# Designing an antibody against an H-NS family protein, round by round

The target is an H-NS histone family protein from Burkholderiaceae, with this sequence: MATYRQLSAQLERLQQKIDKEREKAIADAIAEIRAKIDEYDITPEELGFRPAGSGAAAAATKPKRTLPPKYLNPKTGETWSGRGRAPAWLGKNRGRFLIKD

The starting binder is an antibody Fv, a pair of heavy-chain and light-chain variable domains: VH: EVQLQESGPSLVKPSQTLSLTCSVTGDSVGEGWFSWIRKFPGNKLEYMGYIDFEGETLYHPSLKSRISITRDTSKNQYYLQLNSVTTEDTATYYCASIQSMVWGAGTTVTVSS VL: DIVLTQSPATLSVTPGDSVSLSCRASQSISNKLHWYQQKSHESPRLLIKYATYRASGIPSRFSGSGSGTDFTLSINSVETEDFGMYFCQQINNPLQTFGGGTKLEIK

Co-folded model of the target and the binder:
């Protein structure tokens, strides 16, 4: 009877440790994944999520997993890949800044 | 496809004005960014300047007192004027599209008496 | 002004050789460098844009590498149509500049 209670308490403590270690492992994995996404500029589409506007789909198979710049401002030399928030210098008519190759 | 073609005189006398035309097909001069570039004897390239879709220009500082880049969007052409030329302006002159990175074949201009 | 220094000035090679051409910038230009080929009496032809991206229609034997200040154009197994001049161009600021060129010639 005391042995049963002792084993039950040990199991509960071990389960709690397992849960904590699992949470930590998941958090560490997420942090590593985010770091690699930032390092290599990986798109959601390359990870298998539904694309919102990939641009150069054929270019997405390149070893770097980066896209060439899509827009250029010749007055500043600034470029934009087409991903994320659009820069203010694009205005309404983006075609005037499009890289055409 | 974008194509650019330079035209103008092949010989200009010192102190005269060099005037060149770039004719553009496959793109609109009024909607993009277009430049002039020259190649000197000895293969040195110099970026002379550009004209943008608003008609605004940027010029190489060493040329700013002598250069003018203009356009005629109805003819789909843009132009180079270089005043008070010397023999040091002898070069092959290219027009180019900044957005497509396409150049014309170039026109050789000799400045000589 | 951003100075681009190309080396060597001349490369003499036999078709089938592999070569590397250097372009070095006087300050960082990130990836804002283009490579062009120019054959006698022709317009310059874009080979590589933004340091590493082959332009449309360019054979896979051409590749670009580098960023910042040190850039390389590589030609794997040179073909007879590859002989000519090669220029780098920086587009990091509005006043663009060019390298002095490398002449690729038959040995």
């Amino acid at each position: 009877m005391a042995t049963y209670r002792q084993l039950s308490a040990q199991l509960e403590r071990l389960q709690q440790k397992i849960d904590k270690e699992r949470e930590k492992a998941i958090a560490d994995a997420i942090a590593e994944i985010r770091a690699k996404i930032d390092e290599y500029d990986i798109t959601p589409e390359e990870l298998g999520f539904r694309p919102a506007g990939s641009g150069a789909a054929a270019a997405a198979t390149k070893p770097k997993r980066t896209l060439p710049p899509k827009y250029l401002n010749p007055k500043t030399g600034e470029t934009w890949s087409g991903r994320g928030r659009a820069p203010a210098w694009l205005g309404k008519n983006r075609g005037r800044f499009l890289i055409k190759d | 496809e974008v194509q650019l073609q330079e035209s103008g005189p092949s010989l200009v006398k010192p102190s005269q004005t060099l005037s060149l035309t770039c004719s553009v097909t496959g793109d609109s001069v009024g909607e993009g960014w277009f430049s002039w570039i020259r190649k000197f004897p000895g293969n040195k390239l110099e970026y002379m300047g550009y004209i943008d879709f608003e008609g605004e220009t940027l010029y190489h500082p060493s040329l700013k007192s002598r250069i003018s880049i203009t356009r005629d969007t109805s003819k789909n052409q843009y132009y180079l004027q270089l005043n008070s030329v010397t023999t040091e302006d002898t070069a092959t002159y290219y027009c180019a599209s900044i957005q497509s990175m396409v150049w014309g074949a170039g026109t050789t201009v000799t400045v000589s008496s | 002004d951003i100075v681009l220094t190309q080396s060597p000035a001349t490369l003499s090679v036999t078709p089938g050789d592999s070569v590397s051409l250097s372009c070095r910038a006087s300050q960082s230009i990130s990836n804002k460098l283009h490579w062009y080929q120019q054959k006698s009496h022709e317009s310059p032809r874009l080979l590589i844009k933004y340091a590493t991206y082959r332009a449309s229609g360019i054979p896979s034997r051409f590749s670009g590498s580098g960023s910042g200040t040190d850039f390389t154009l590589s030609i794997n197994s040179v073909e007879t149509e590859d002989f000519g001049m090669y220029f780098c161009q920086q587009i990091n600021n509005p006043l663009q500049t060019f390298g002095g060129g490398t002449k690729l010639e038959i040995k």

The site lies toward the target's C-terminal end. It takes in loop prolines P68, P69 and P74, the neighboring K75 to T79, a short helix from G95 to F97, and the tail from L98 to D101. Positions are numbered sequentially along each chain, rather than by an antibody numbering scheme.

Every complex here is a computed model, and every binding outcome is a prediction drawn from it, not a measurement. Each round mutates the best design so far and is compared with it.

## Round 1

After heavy-chain E to K at position 54 and M to L at position 101, predicted affinity is reduced. Heavy-chain E54, in CDR-H2, forms a salt bridge with target K75, and lysine turns that pairing into neighboring positive charges. In CDR-H3, M101 grazes target I99 and D101, while leucine makes no lasting contact. Repulsion is a plausible cause, though the two mutations aren't tested apart. The starting design stays.

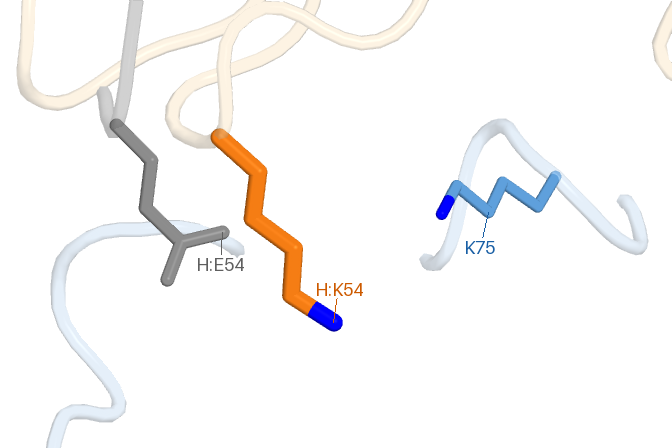
Heavy-chain E to K at position 54 beside target K75, with the old side chain gray, the new one orange and the target blue. Here and below, any dashes link polar atoms that lie close in one sampled model; a bond that most other predictions lack is treated as absent in the text.

## Round 2

When heavy-chain S to D at position 100 and light-chain K to N at position 49 are modeled, the complex is strongly destabilized. Light-chain K49, a framework residue, forms a salt bridge and a hydrogen bond with target D101, while heavy-chain S100 only brushes target K100. The variant has no reliable pose, but shorter, neutral asparagine cannot supply that salt bridge, and the added aspartate might repel target D101. Both mutations are dropped.

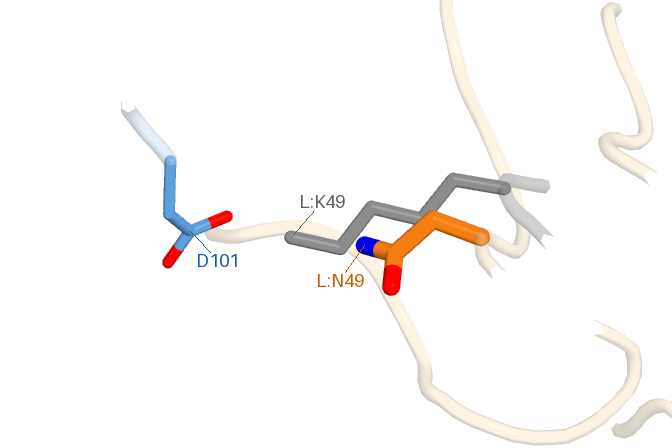
Light-chain K to N at position 49, with target D101.

## Round 3

If I had to sum up the prediction for light-chain K to Y at position 49 and Y to I at position 53 in a word, it'd be better. Y49 gives up the salt bridge but still hydrogen-bonds to target D101, and it packs against both that residue and I99. Tyrosine seems suited to a spot where a greasy side chain adjoins an acidic one.

In CDR-L2, Y53 rests on target L67 and P68, and the smaller isoleucine keeps only P68. Nearby, light-chain S56 gains a backbone hydrogen bond to target D101. The pair shares the credit and becomes part of the best design so far.

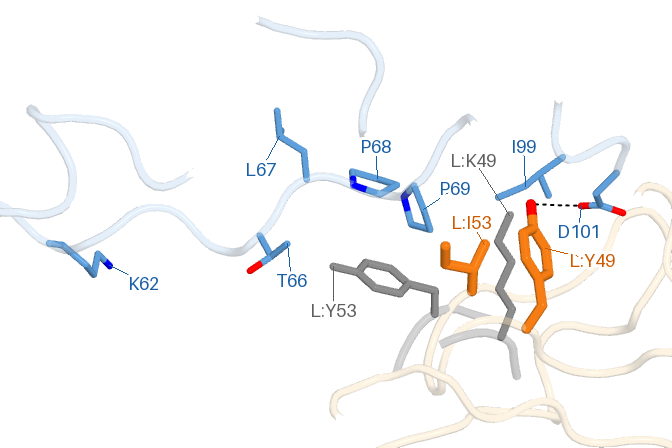
Light-chain K to Y at position 49 and Y to I at position 53, with target residues including P68, I99 and D101.

## Round 4

Taken together, heavy-chain F to E at position 53 and light-chain R to E at position 54 appear to strongly disfavor binding in the model. Heavy-chain F53 lies against target R96 and F97, and light-chain R54 lightly touches target D101. No dependable placement emerges for the variant. Glutamate could in principle pair with R96, but it removes an aromatic surface, and the other glutamate puts negative charge near D101. Neither is kept.

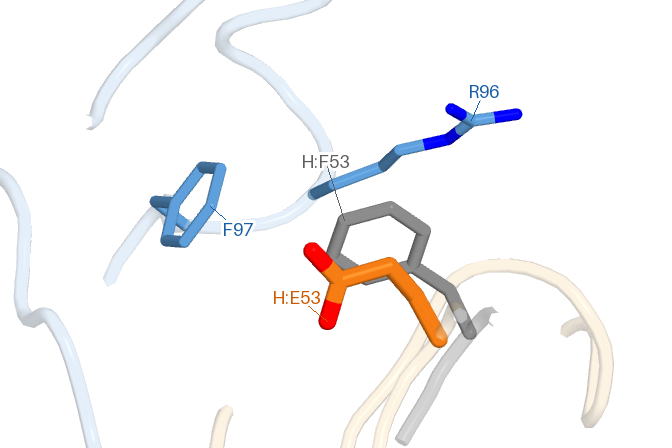
Heavy-chain F to E at position 53 with target R96 and F97, the variant laid onto the earlier design's pose.

## Round 5

With heavy-chain D to S at position 27 and light-chain S to N at position 56, predicted affinity falls. Heavy-chain D27, in CDR-H1, forms a salt bridge with target K100, which serine hardly reaches. Light-chain N56 retains the backbone hydrogen bond to target D101 but loses the one made by serine's side chain. Both mutations thin the polar contacts with the tail, so either could be responsible, and both are discarded.

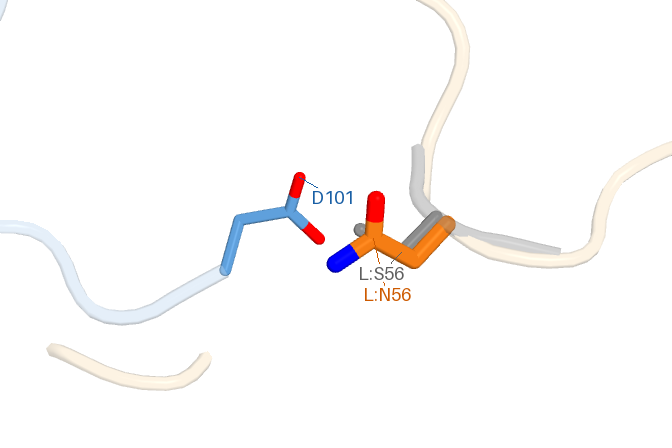
Light-chain S to N at position 56 with target D101, the old binder laid onto the new pose.

## Round 6

Modeling heavy-chain D to Y at position 52 and light-chain Y to E at position 49 gives a much less stable complex, with no trustworthy pose. Heavy-chain D52 pairs with target K75, a salt bridge tyrosine cannot make. Glutamate at light-chain 49 removes the ring that covers target I99 and would put an acid next to D101. Either change could do the damage, and the round 3 design stands.

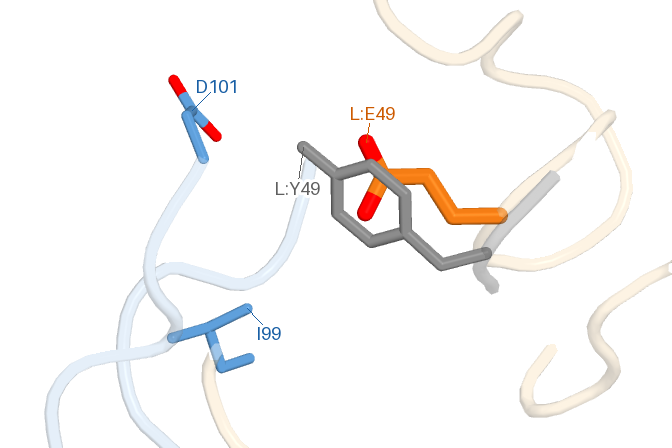
Light-chain Y to E at position 49, with target I99 and D101.

## Round 7

For light-chain P to G at position 94, the one-word prediction is better. P94, in CDR-L3, packs against target K75, whereas glycine forms a backbone-to-backbone hydrogen bond with it. Proline has no amide hydrogen to donate and restricts the loop's shape, so glycine may both provide a donor and let the loop settle. The gain comes even though heavy-chain E54 loses its salt bridge with target K75. G94 is carried forward.

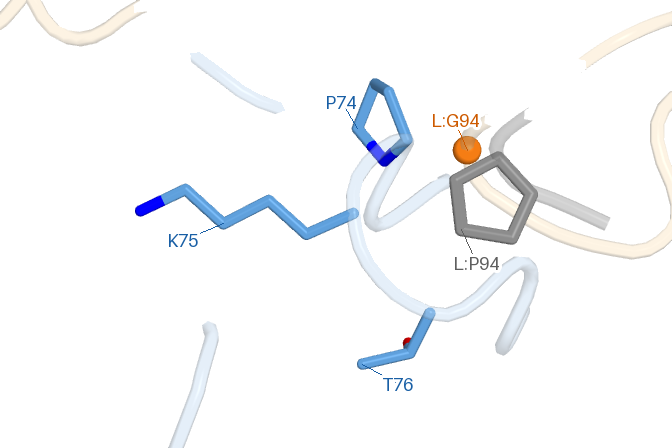
Light-chain P to G at position 94, with target P74, K75 and T76.

## Round 8

Taken on its own, heavy-chain Q to L at position 99 is predicted to disfavor binding. Q99, in CDR-H3, hydrogen-bonds to the backbone of target G95, R96 and L98 and packs on L98 and K100. Leucine keeps the main-chain hydrogen bond to K100 and nestles against target L72, F97 and L98, but its side chain cannot hydrogen-bond. The new packing apparently fails to repay the loss of glutamine's amide, so Q99 stays.

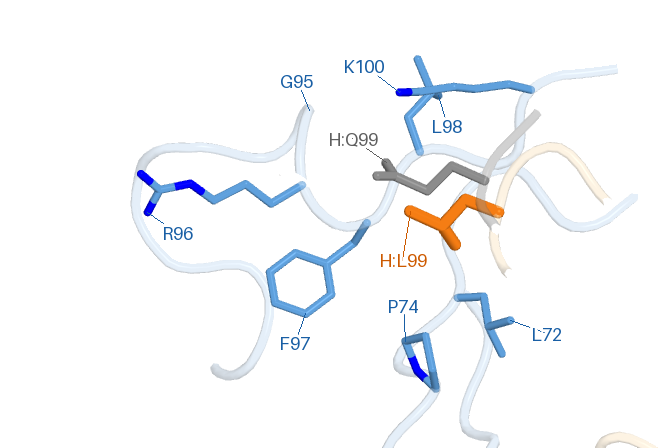
Heavy-chain Q to L at position 99, with target residues including L72, G95, R96, F97 and L98.

## Round 9

Following light-chain S to T at position 56 and N to I at position 92, computed affinity is reduced. Threonine preserves serine's hydrogen bonds to target D101. N92, in CDR-L3, skims target T76 and G77, while isoleucine has no steady partner. Light-chain I53 also gains packing on target P69. These small shifts don't clearly explain the decline, and the pair is set aside.

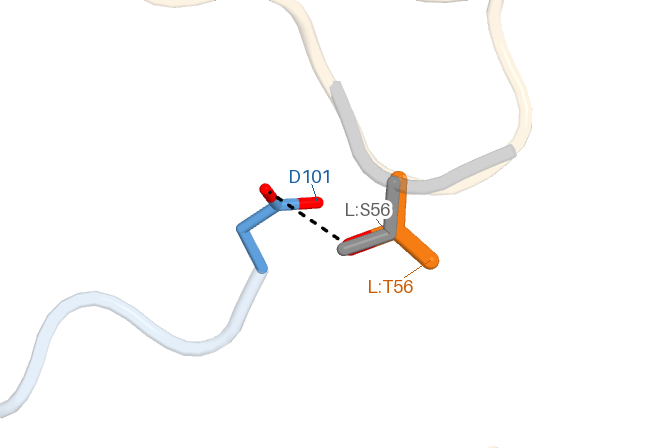
Light-chain S to T at position 56, with target D101.

## Round 10

When light-chain S to T at position 56 is modeled with light-chain I to V at position 91, the complex is stabilized. T56 again holds target D101 as serine does, and V91 just grazes target G77, as isoleucine does. The contacts offer no explanation. Since T56 also appears in round 9, the partner mutations probably account for the different outcomes, but threonine's own effect remains unknown. Both mutations join the best design so far.

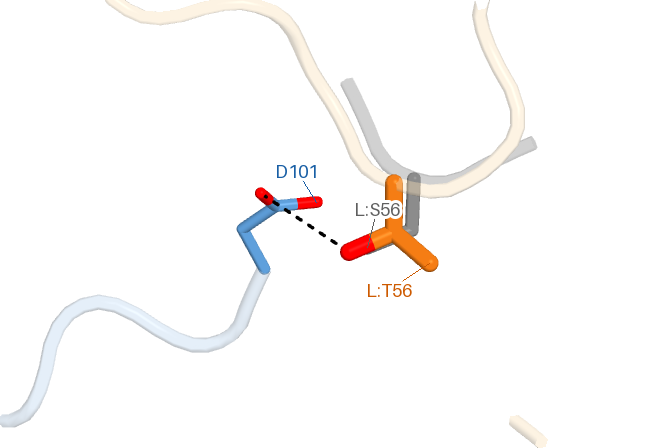
Light-chain S to T at position 56 in this round's variant, with target D101.

## Round 11

My summary of the prediction for heavy-chain F to L at position 53 is much worse. Phenylalanine packs on target R96 and F97, but leucine reaches only R96. Heavy-chain W33 and Q99 also lose their hydrogen bonds to the backbone of target R96 and G95, respectively. This suggests that the broad, flat ring helps seat the helix against the neighboring loops, and that hydrophobicity alone is not enough. F53 remains.

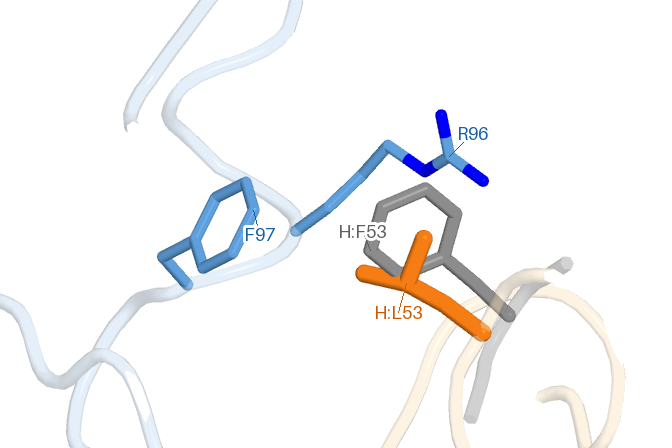
Heavy-chain F to L at position 53, with target R96 and F97.

## Round 12

As a pair, heavy-chain E to Q at position 31 and I to V at position 98 appear to disfavor binding in the model. E31, in CDR-H1, makes a salt bridge with target R96 and a hydrogen bond with N93. Neutral glutamine manages only a hydrogen bond to R96. Valine still packs on target P74, as isoleucine does. The lost charge is the more visible suspect, though the smaller side chain may contribute. Neither is adopted.

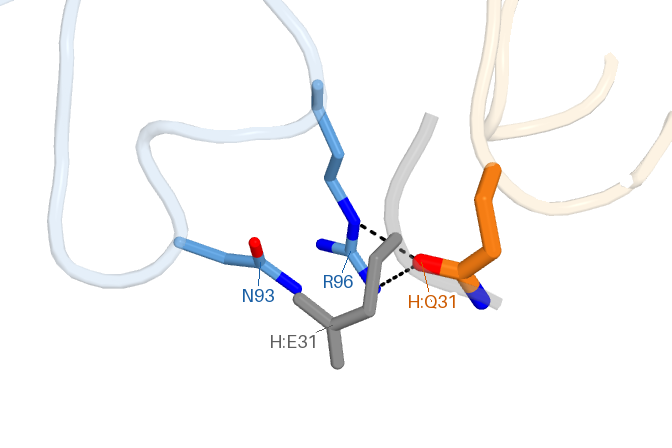
Heavy-chain E to Q at position 31, with target N93 and R96.

## Round 13

After heavy-chain F to Y at position 53 and S to G at position 100, expected affinity is lower. Tyrosine keeps the packing on target R96 and F97, and glycine, like serine, scarcely touches target K100.

The shifts are elsewhere. Light-chain Y50 leaves target P69 and I99 and gains a hydrogen bond to the G77 backbone, light-chain K32 moves its hydrogen bond from target G77 to T76, and heavy-chain D27 adds packing on target K100. The added hydroxyl or a looser CDR-H3 might be nudging the fit. The pair is dropped.

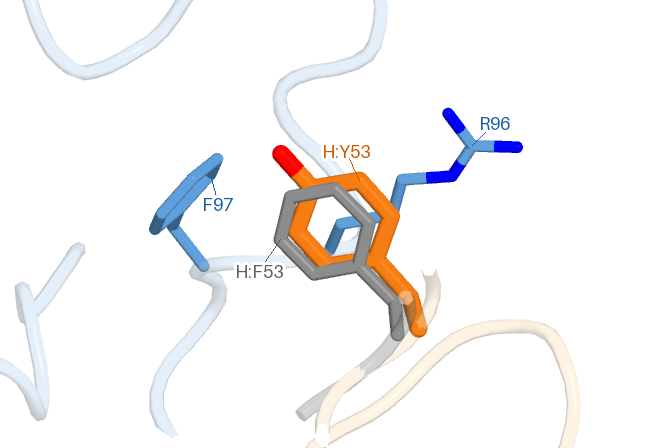
Heavy-chain F to Y at position 53, with target R96 and F97.

## Round 14

With heavy-chain S to R at position 100 and light-chain G to K at position 94, the modeled complex is greatly destabilized. Arginine packs on target K100, bringing like charges together, while heavy-chain D27 loses its salt bridge to that lysine and Q99 its packing there. Light-chain K94 forfeits the backbone hydrogen bond to target K75 and only skims P74 to T76.

Heavy-chain Y50 and M101 gain packing on target P74 and D101, respectively, but the variant is rejected. Long, positive side chains seem poorly matched to these lysine-bearing spots.

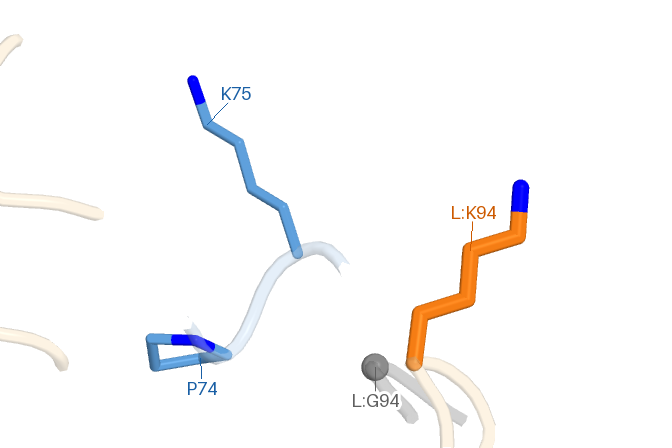
Light-chain G to K at position 94 with target P74 and K75, the old binder laid onto the new pose.

## Round 15

Asked to sum up heavy-chain D to E at position 27 and I to F at position 98, I'd call the prediction far worse. Glutamate keeps the charge yet loses the salt bridge with target K100, which suggests that side-chain length matters. Phenylalanine still packs on target P74, though its bulk may be awkward there. The blame can't be divided, and neither mutation survives.

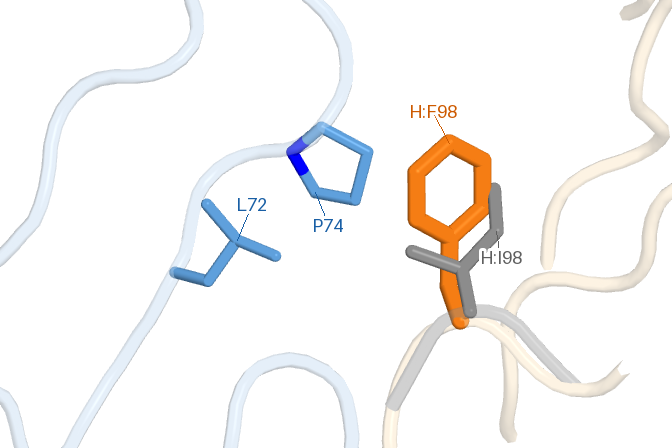
Heavy-chain I to F at position 98, with target L72 and P74.

## Round 16

Together, heavy-chain W to V at position 33 and light-chain N to S at position 92 are predicted to weigh heavily against binding. W33, in CDR-H1, spans target P74, K75 and F97 and hydrogen-bonds to the R96 backbone. Valine retains only P74. Heavy-chain I98 also loses its packing on target P74, and Q99 its hydrogen bond to target G95.

Light-chain S92 brushes target T76 and G77 much as asparagine does, so the missing indole is the likelier cause. Both mutations are discarded.

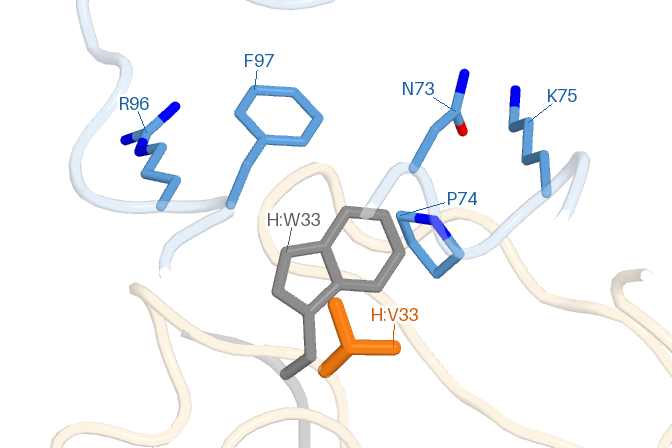
Heavy-chain W to V at position 33, with target residues including P74, K75, R96 and F97.

## Round 17

After heavy-chain D to E at position 27 and light-chain Y to S at position 50, predicted affinity is sharply reduced. E27 again fails to form the salt bridge with target K100. Light-chain Y50, in CDR-L2, covers target P69, T79 and I99, while serine reaches only P69, presumably being too small to span the patch. Either loss could matter, and the pair is not kept.

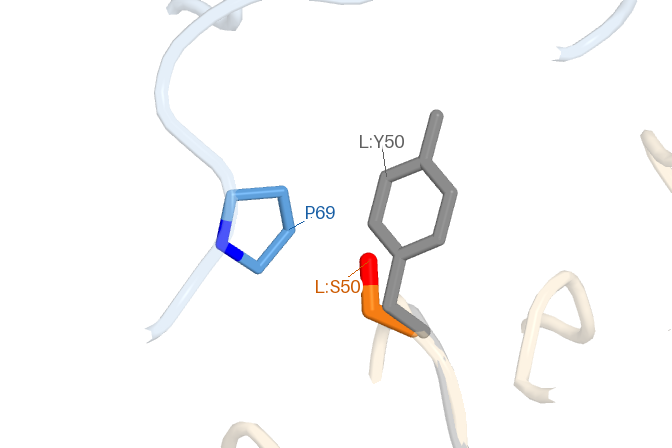
Light-chain Y to S at position 50 with target P69, the old binder laid onto the new pose.

## The final design

The best design overall comes from round 10: VH: EVQLQESGPSLVKPSQTLSLTCSVTGDSVGEGWFSWIRKFPGNKLEYMGYIDFEGETLYHPSLKSRISITRDTSKNQYYLQLNSVTTEDTATYYCASIQSMVWGAGTTVTVSS VL: DIVLTQSPATLSVTPGDSVSLSCRASQSISNKLHWYQQKSHESPRLLIYYATIRATGIPSRFSGSGSGTDFTLSINSVETEDFGMYFCQQVNNGLQTFGGGTKLEIK

Its heavy chain is unchanged, and its light chain carries Y49, I53, T56, V91 and G94. It is predicted to bind far better than the starting design, with moderate confidence in the modeled interface.

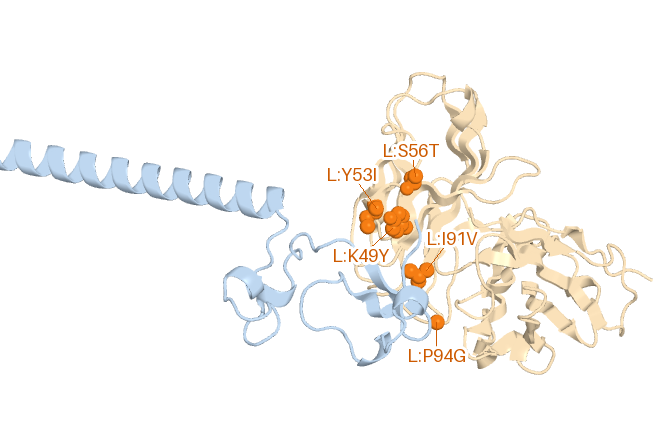
The final complex, with the target pale blue, the binder pale orange and side chains that differ from the start as orange spheres.

## What this target wants

The predictions favor aromatic rings over the target's prolines and hydrophobic side chains. Heavy-chain W33 and F53 cover the area around target P74, R96 and F97, with the medium-sized I98 beside P74. Light-chain Y49 and Y50 meet target I99, and Y50 and I53 cover the P68 and P69 stretch.

They also favor well-placed polar groups: an amide at heavy-chain 99 for the target backbone from G95 to L98, glutamate at heavy-chain 31 for target R96, and aspartate at heavy-chain 27 for target K100. Target D101 is served by hydroxyls at light-chain 49 and 56, and the K75 backbone by glycine at light-chain 94.

The models discourage positive charge near target K75 or K100, acids near target D101, smaller replacements for heavy-chain W33 and F53 or light-chain Y50, and trading heavy-chain Q99's hydrogen bonds for packing. The clearest evidence concerns heavy-chain 53 and 99 and light-chain 94, each mutated alone, while the rest is inferred from paired mutations.